Designing a nanobody against the UPF0235 protein SacazDRAFT_01439

Target, from Actinomycetes: MRFAVRVKAGAKRDVVGGTWNGALGEALVVSVRAPAVDGKANAAVCTVLAHAFGVRARDVTVVKGQRSRDKLVELPDGGGTADRLAELRDAETRGSG

Starting nanobody: EVQLVESGGGVVQPGGSLRLSCAASGFTFSDYLMHWVRQAPGKGPEWVSSIGRRGLLKLYADSVKGRFTISRDNSKNTLYLQMNSLRPEDTALYYCARTRNFLPPSAVVEAAMRYSSQGTLVTVSS

The site comprises target residues R13 to G17, a helical patch around H51 and A52, and a helix and loop running from D83 to G95. Numbering is sequential along each chain. All structures and outcomes here are computed, not measured. Each design makes substitutions in the template, the best binder so far.

1. Problem: Binder R53 lies against target A91 and forms a backbone hydrogen bond with target E87. What does R53S do? Solution: It is predicted to be deleterious, and the template stays. No reliable pose emerges, suggesting that the long side chain helps seat this version of the binder.

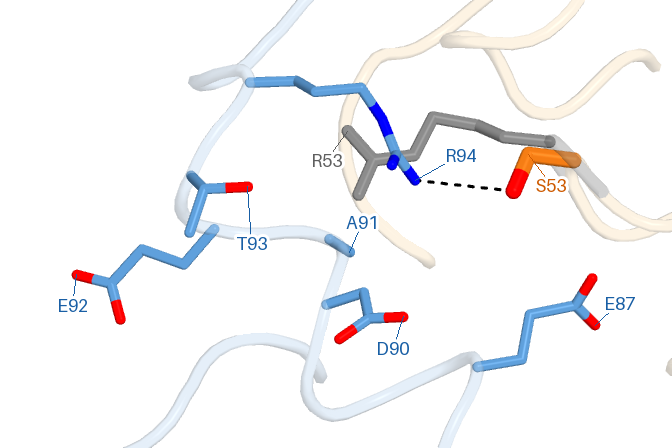
R53S near target E87, D90 and A91, with the old side chain gray, the new one orange and target residues blue. Throughout, dashed lines are the polar contacts of just the one model drawn; a bond that most other predictions lack is treated as absent in the text.

2. Problem: Binder R54 and L56 both touch and hydrogen-bond to target E87, and R54 forms a salt bridge with target D90. How do R54K and L56M fare together? Solution: The modelled interface deteriorates, so neither is kept. The pose is uncertain despite the conserved charge and hydrophobicity, and either substitution could be responsible.

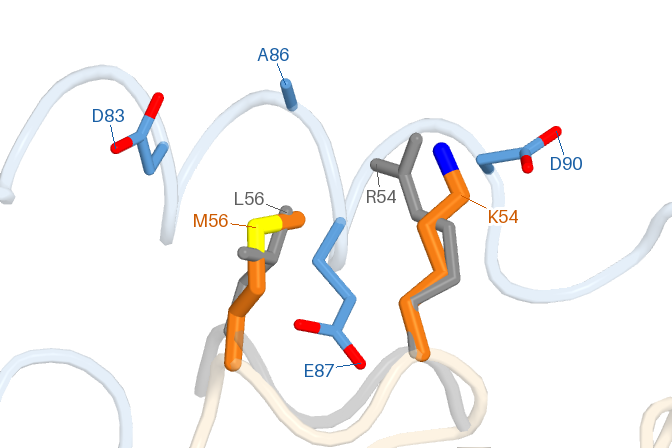
R54K and L56M beside target D83, E87 and D90.

3. Problem: Binder N101 and L103 both rest on target V15. What follows from N101H with L103Q? Solution: The modelled interface improves, and this becomes the template. H101 touches target V15 and T93, Q103 only grazes the surface, and binder R53 loses its bond to target E87. The histidine's broader packing may help, but the two effects cannot be separated.

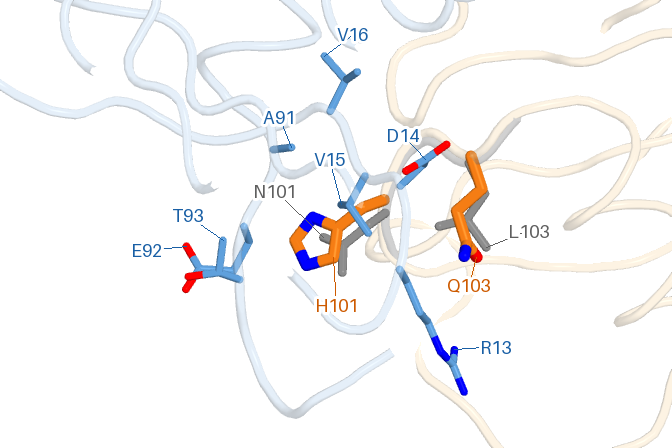
N101H and L103Q near target R13 to V16 and A91 to T93.

4. Problem: Binder L57 leans on target R84 and forms a backbone hydrogen bond with target E87. What happens with L57G? Solution: It is predicted to be strongly deleterious and is dropped. The binder has no dependable placement, perhaps because glycine removes packing and loosens a hydrogen-bonding backbone.

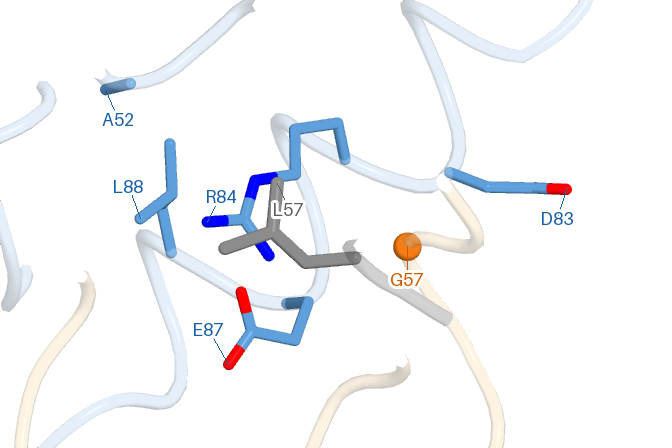
L57G among target A52, R84, E87 and L88.

5. Problem: Binder F102 contacts target V16, H51, A52 and L88, and pairs backbone to backbone with V16. What is the effect of F102H? Solution: The modelled interface deteriorates sharply, so F102 stays. No convincing pose is found. This largely nonpolar pocket probably suits a phenyl ring better than a smaller, polar imidazole.

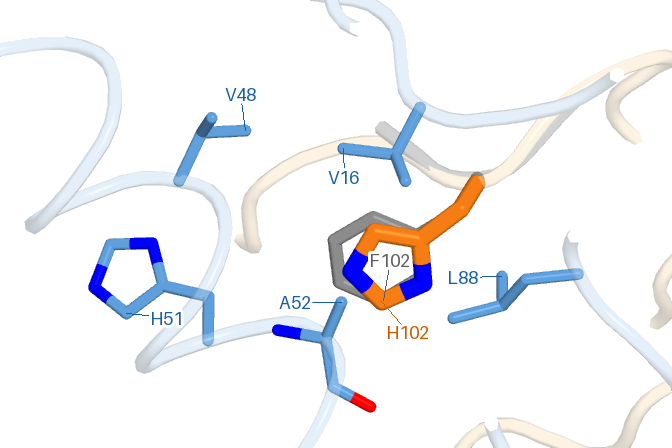
F102H laid onto the earlier pose, with target V16, H51, A52 and L88.

6. Problem: Binder L56 lies against target E87, with a backbone hydrogen bond to it. How does L56R fare? Solution: It is predicted to be highly deleterious and is set aside. The pose is unresolved. Although a nearby glutamate might attract arginine, hydrophobic packing seems to matter more here.

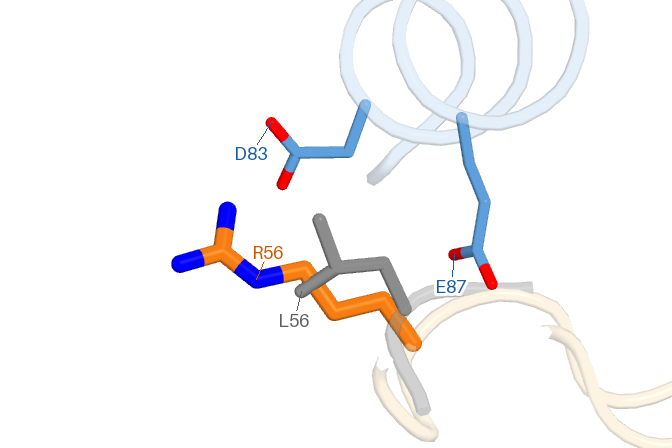
L56R beside target D83 and E87.

7. Problem: Binder P104 touches target D14 and V48. What does P104Y bring? Solution: The modelled interface deteriorates, and proline is retained. The new contacts are uncertain. Tyrosine may be too bulky, or the loop may depend on proline's rigidity.

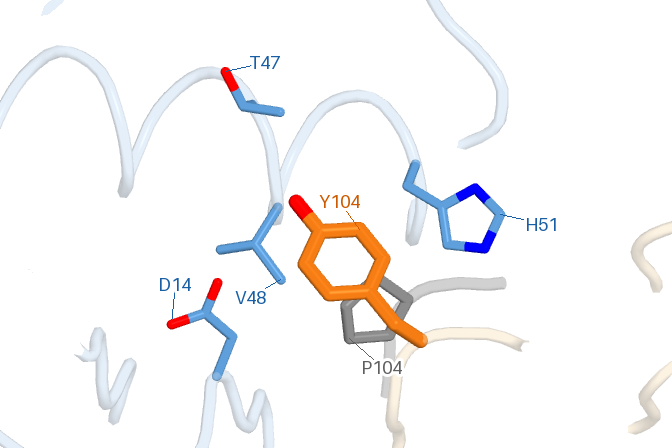
P104Y near target D14, V48 and H51.

8. Problem: Binder L59 sits on target A52, while binder R100 skims target E92, R94 and G95. What comes of L59D with R100S? Solution: The pair is predicted to be strongly deleterious and is discarded. No trustworthy pose results. Placing a charge against alanine is a plausible cost, though losing the arginine may contribute.

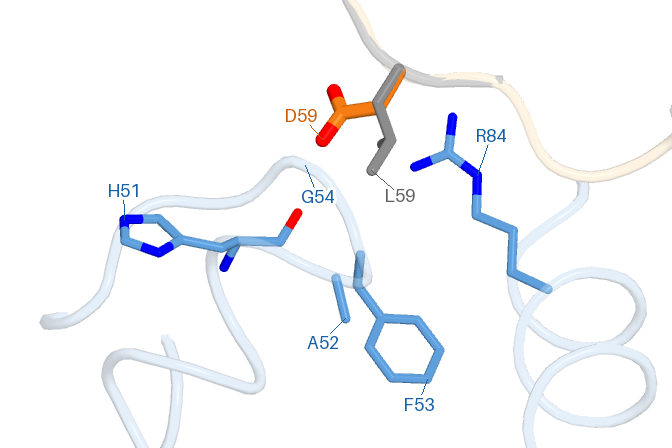
L59D laid onto the earlier pose, with target H51, A52 and R84.

9. Problem: Binder L56 contacts target E87, and binder R100 brushes the target loop around R94. What about L56K with R100N? Solution: The modelled interface deteriorates greatly, leaving the template unchanged. The binder cannot be placed reliably. This echoes L56R and suggests that positive charge suits position 56 poorly, although R100N clouds the comparison.

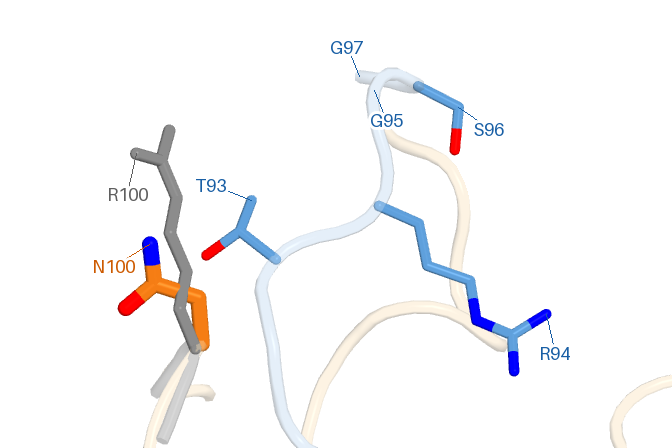
R100N beside target T93 to G97.

10. Problem: In the current template, binder R53 only grazes target E87, D90, A91 and E92. What does R53S do here? Solution: It is predicted to be beneficial and enters the template. S53 scarcely reaches target E87. Binder H101 trades target T93 for G17, and binder P105 leaves target H51. Unlike in design 1, the arginine has already lost its hydrogen bond and packing, which may make it dispensable.

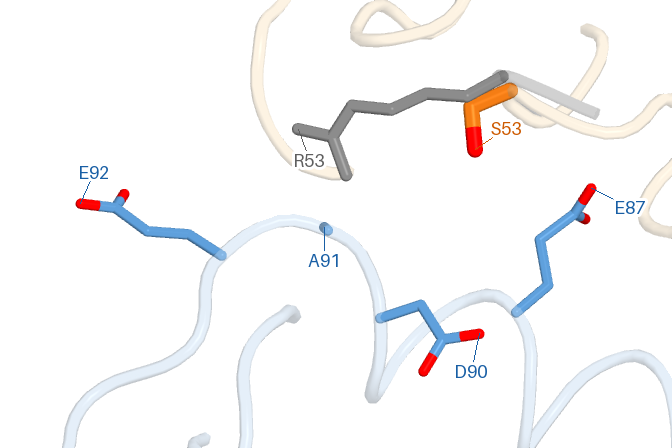
R53S near target E87, D90, A91 and E92.

11. Problem: Binder G52 lightly touches target E87, while binder H101 contacts target V15, G17 and A91 and hydrogen-bonds to E92. How do G52H and H101A fare? Solution: The modelled interface deteriorates severely, and neither is kept. With no credible pose to inspect, crowding at 52 and lost packing at 101 are both possible causes.

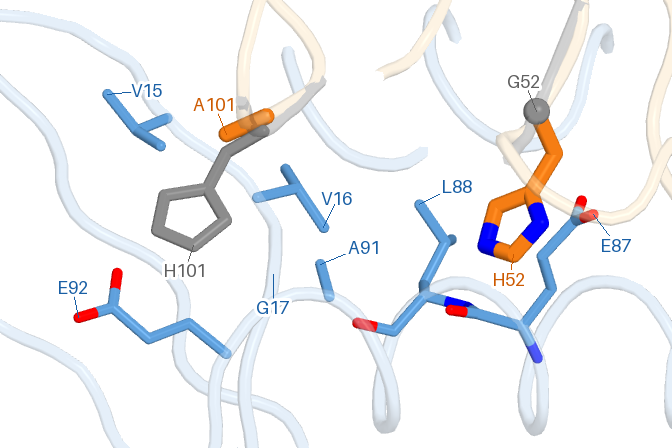
H101A and G52H laid onto the earlier pose, with target V15, G17, E87, A91 and E92.

12. Problem: Binder H101 has those same contacts, including the bond to target E92. What does H101L do? Solution: It is predicted to be strongly beneficial and gives the new template. L101 keeps target V15, G17 and A91 without the hydrogen bond. Binder L57 shifts from target R84 to L88, and binder P104 and P105 gain target H51. Leucine probably fits this nonpolar patch better, letting its neighbours settle.

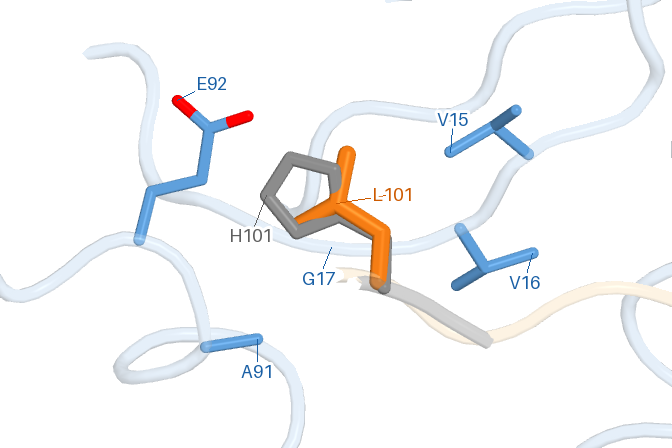
H101L among target V15, G17, A91 and E92.

13. Problem: Binder L33 has no consistent contact with the target. What changes with L33F? Solution: It is predicted to be neutral, so L33 stays. Binder F33 and F102 both gain contact with target L88, and the contacts do not explain why no benefit follows.

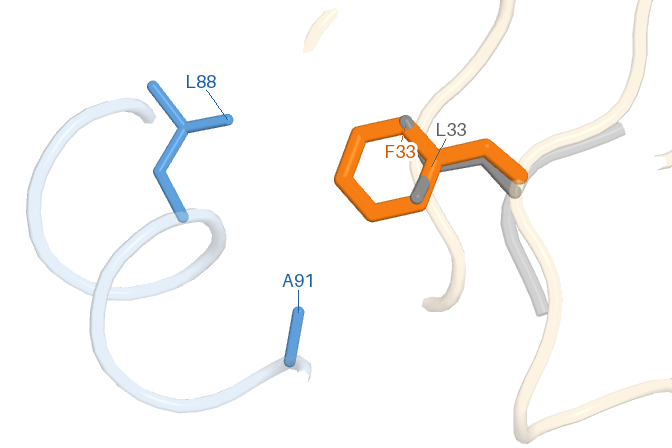
L33F near target L88 and A91.

14. Problem: Binder G55 and L56 form backbone hydrogen bonds with target E87, and L56 rests on target D83 and E87. What results from G55A with L56Y? Solution: The modelled interface holds about level, and the template stands. All these contacts persist, suggesting room for a methyl group at 55 and an aromatic ring at 56.

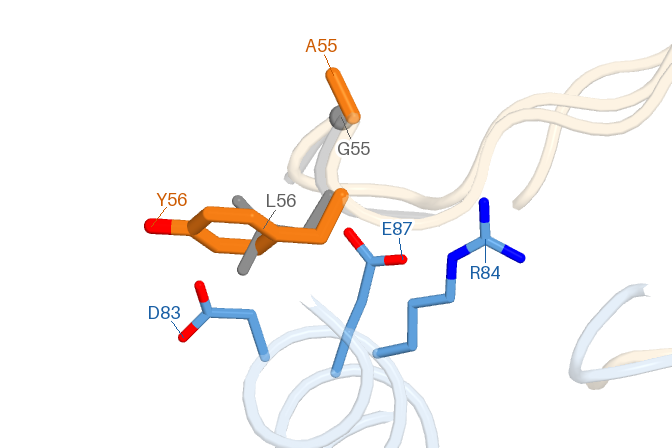
L56Y and G55A beside target D83, R84 and E87.

15. Problem: Binder L59 lies on target A52. How does L59I compare? Solution: It is predicted to be deleterious, so leucine remains. I59 touches target H51 instead of A52, and binder W47 gains contact with H51 as binder P104 loses it. Branching nearer the backbone may disturb the fit against this helix.

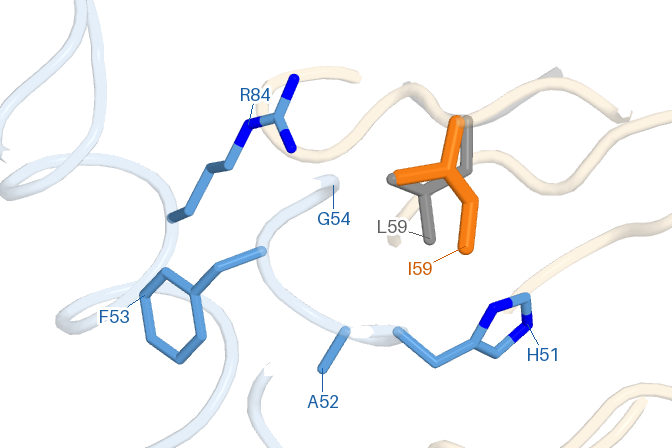
L59I near target H51, A52 and R84.

16. Problem: Binder L56 contacts target D83 and E87, while binder Q103 skims target R13 to V15. What do L56N and Q103L do? Solution: The modelled interface deteriorates sharply, and both are dropped. The pose is unreliable. A small polar residue at 56 is the likelier cause, since Q103L restores a starting residue, but neither is tested alone.

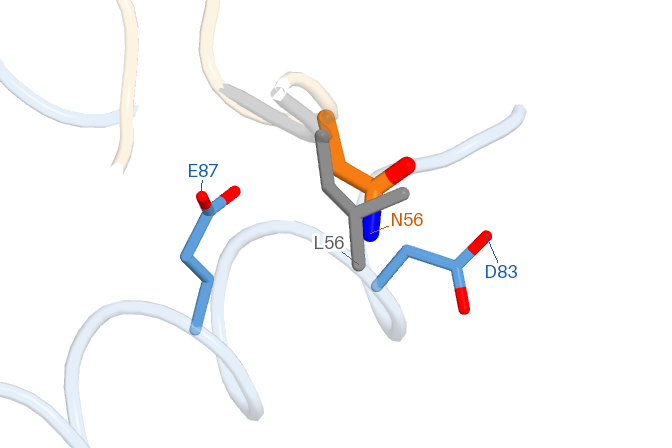
L56N beside target D83 and E87.

17. Problem: Binder L101 covers target V15, G17 and A91. What is the effect of L101G? Solution: It is predicted to be deleterious, and L101 stays. Glycine makes only glancing contacts, binder L57 returns from target L88 to R84, and binder K58 loses its bond to R84. The leucine's bulk therefore seems to steady the neighbouring loop too.

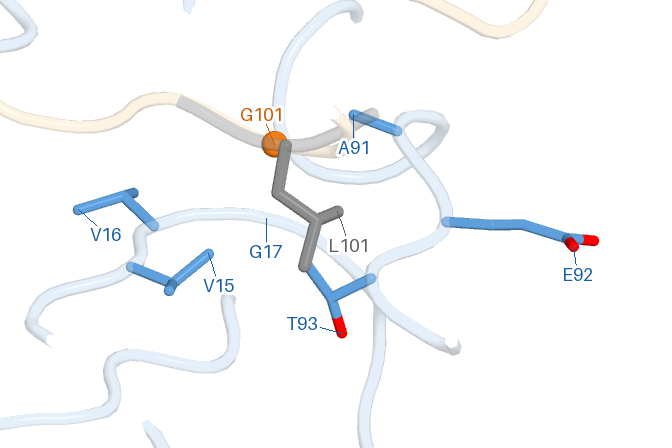
L101G among target V15, G17 and A91.

18. Problem: Binder L56 touches target D83 and E87, and binder K58 forms a backbone hydrogen bond with target R84. What follows from L56F with K58I? Solution: The pair is predicted to be neutral and is not adopted. These contacts survive, though binder P104 loses target H51. Phenylalanine apparently packs much as leucine does, and the backbone bond at 58 does not need lysine.

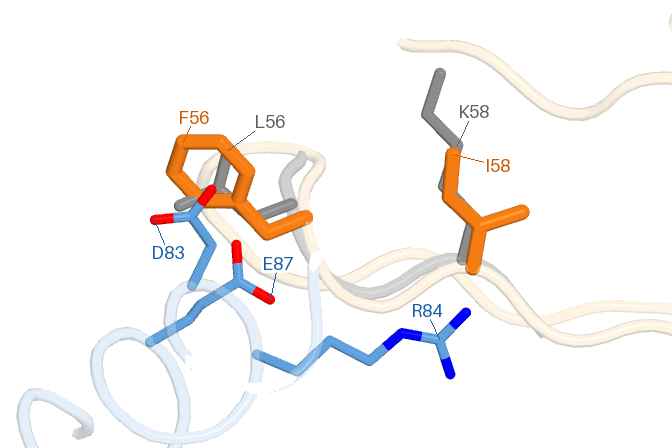
L56F and K58I beside target D83, R84 and E87.

The best overall is design 12, which carries R53S, N101L and L103Q and has a confidently modelled interface far better than the starting one.

Final nanobody: EVQLVESGGGVVQPGGSLRLSCAASGFTFSDYLMHWVRQAPGKGPEWVSSIGSRGLLKLYADSVKGRFTISRDNSKNTLYLQMNSLRPEDTALYYCARTRLFQPPSAVVEAAMRYSSQGTLVTVSS

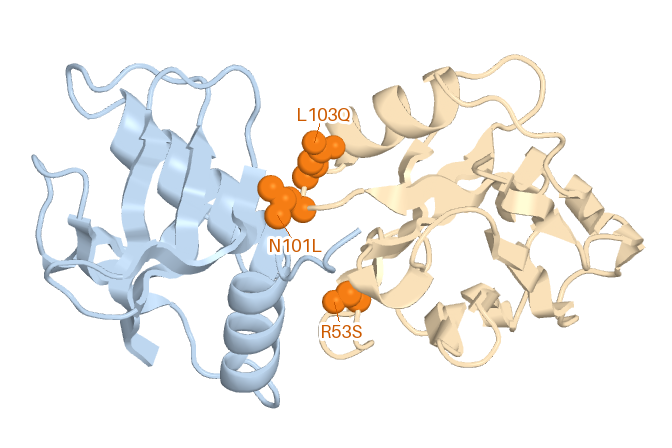
The final complex, with the target pale blue, the binder pale orange and side chains that differ from the start as orange spheres.

The predictions favor a binder that holds this target with two segments. In the first, binder residues 54 to 57 form backbone hydrogen bonds with target E87, residue 58 forms one with target R84, and R54 pairs with target D90. Position 56 suits a large, uncharged side chain such as leucine, phenylalanine or tyrosine, while leucines at 57 and 59 cover target L88 and A52. In the second, binder L101 spans target V15, G17 and A91, binder F102 sits among target V16, H51 and A52, and binder P104 and P105 meet target H51.

The predictions disfavor glycine at binder positions 57 and 101, histidine at 102, tyrosine at 104, isoleucine at 59 and arginine at 56. Paired substitutions also cast doubt on lysine or asparagine at 56 and aspartate at 59. Serine at 53 is favored only after the changes at 101 and 103, so a substitution is worth retesting when the template changes.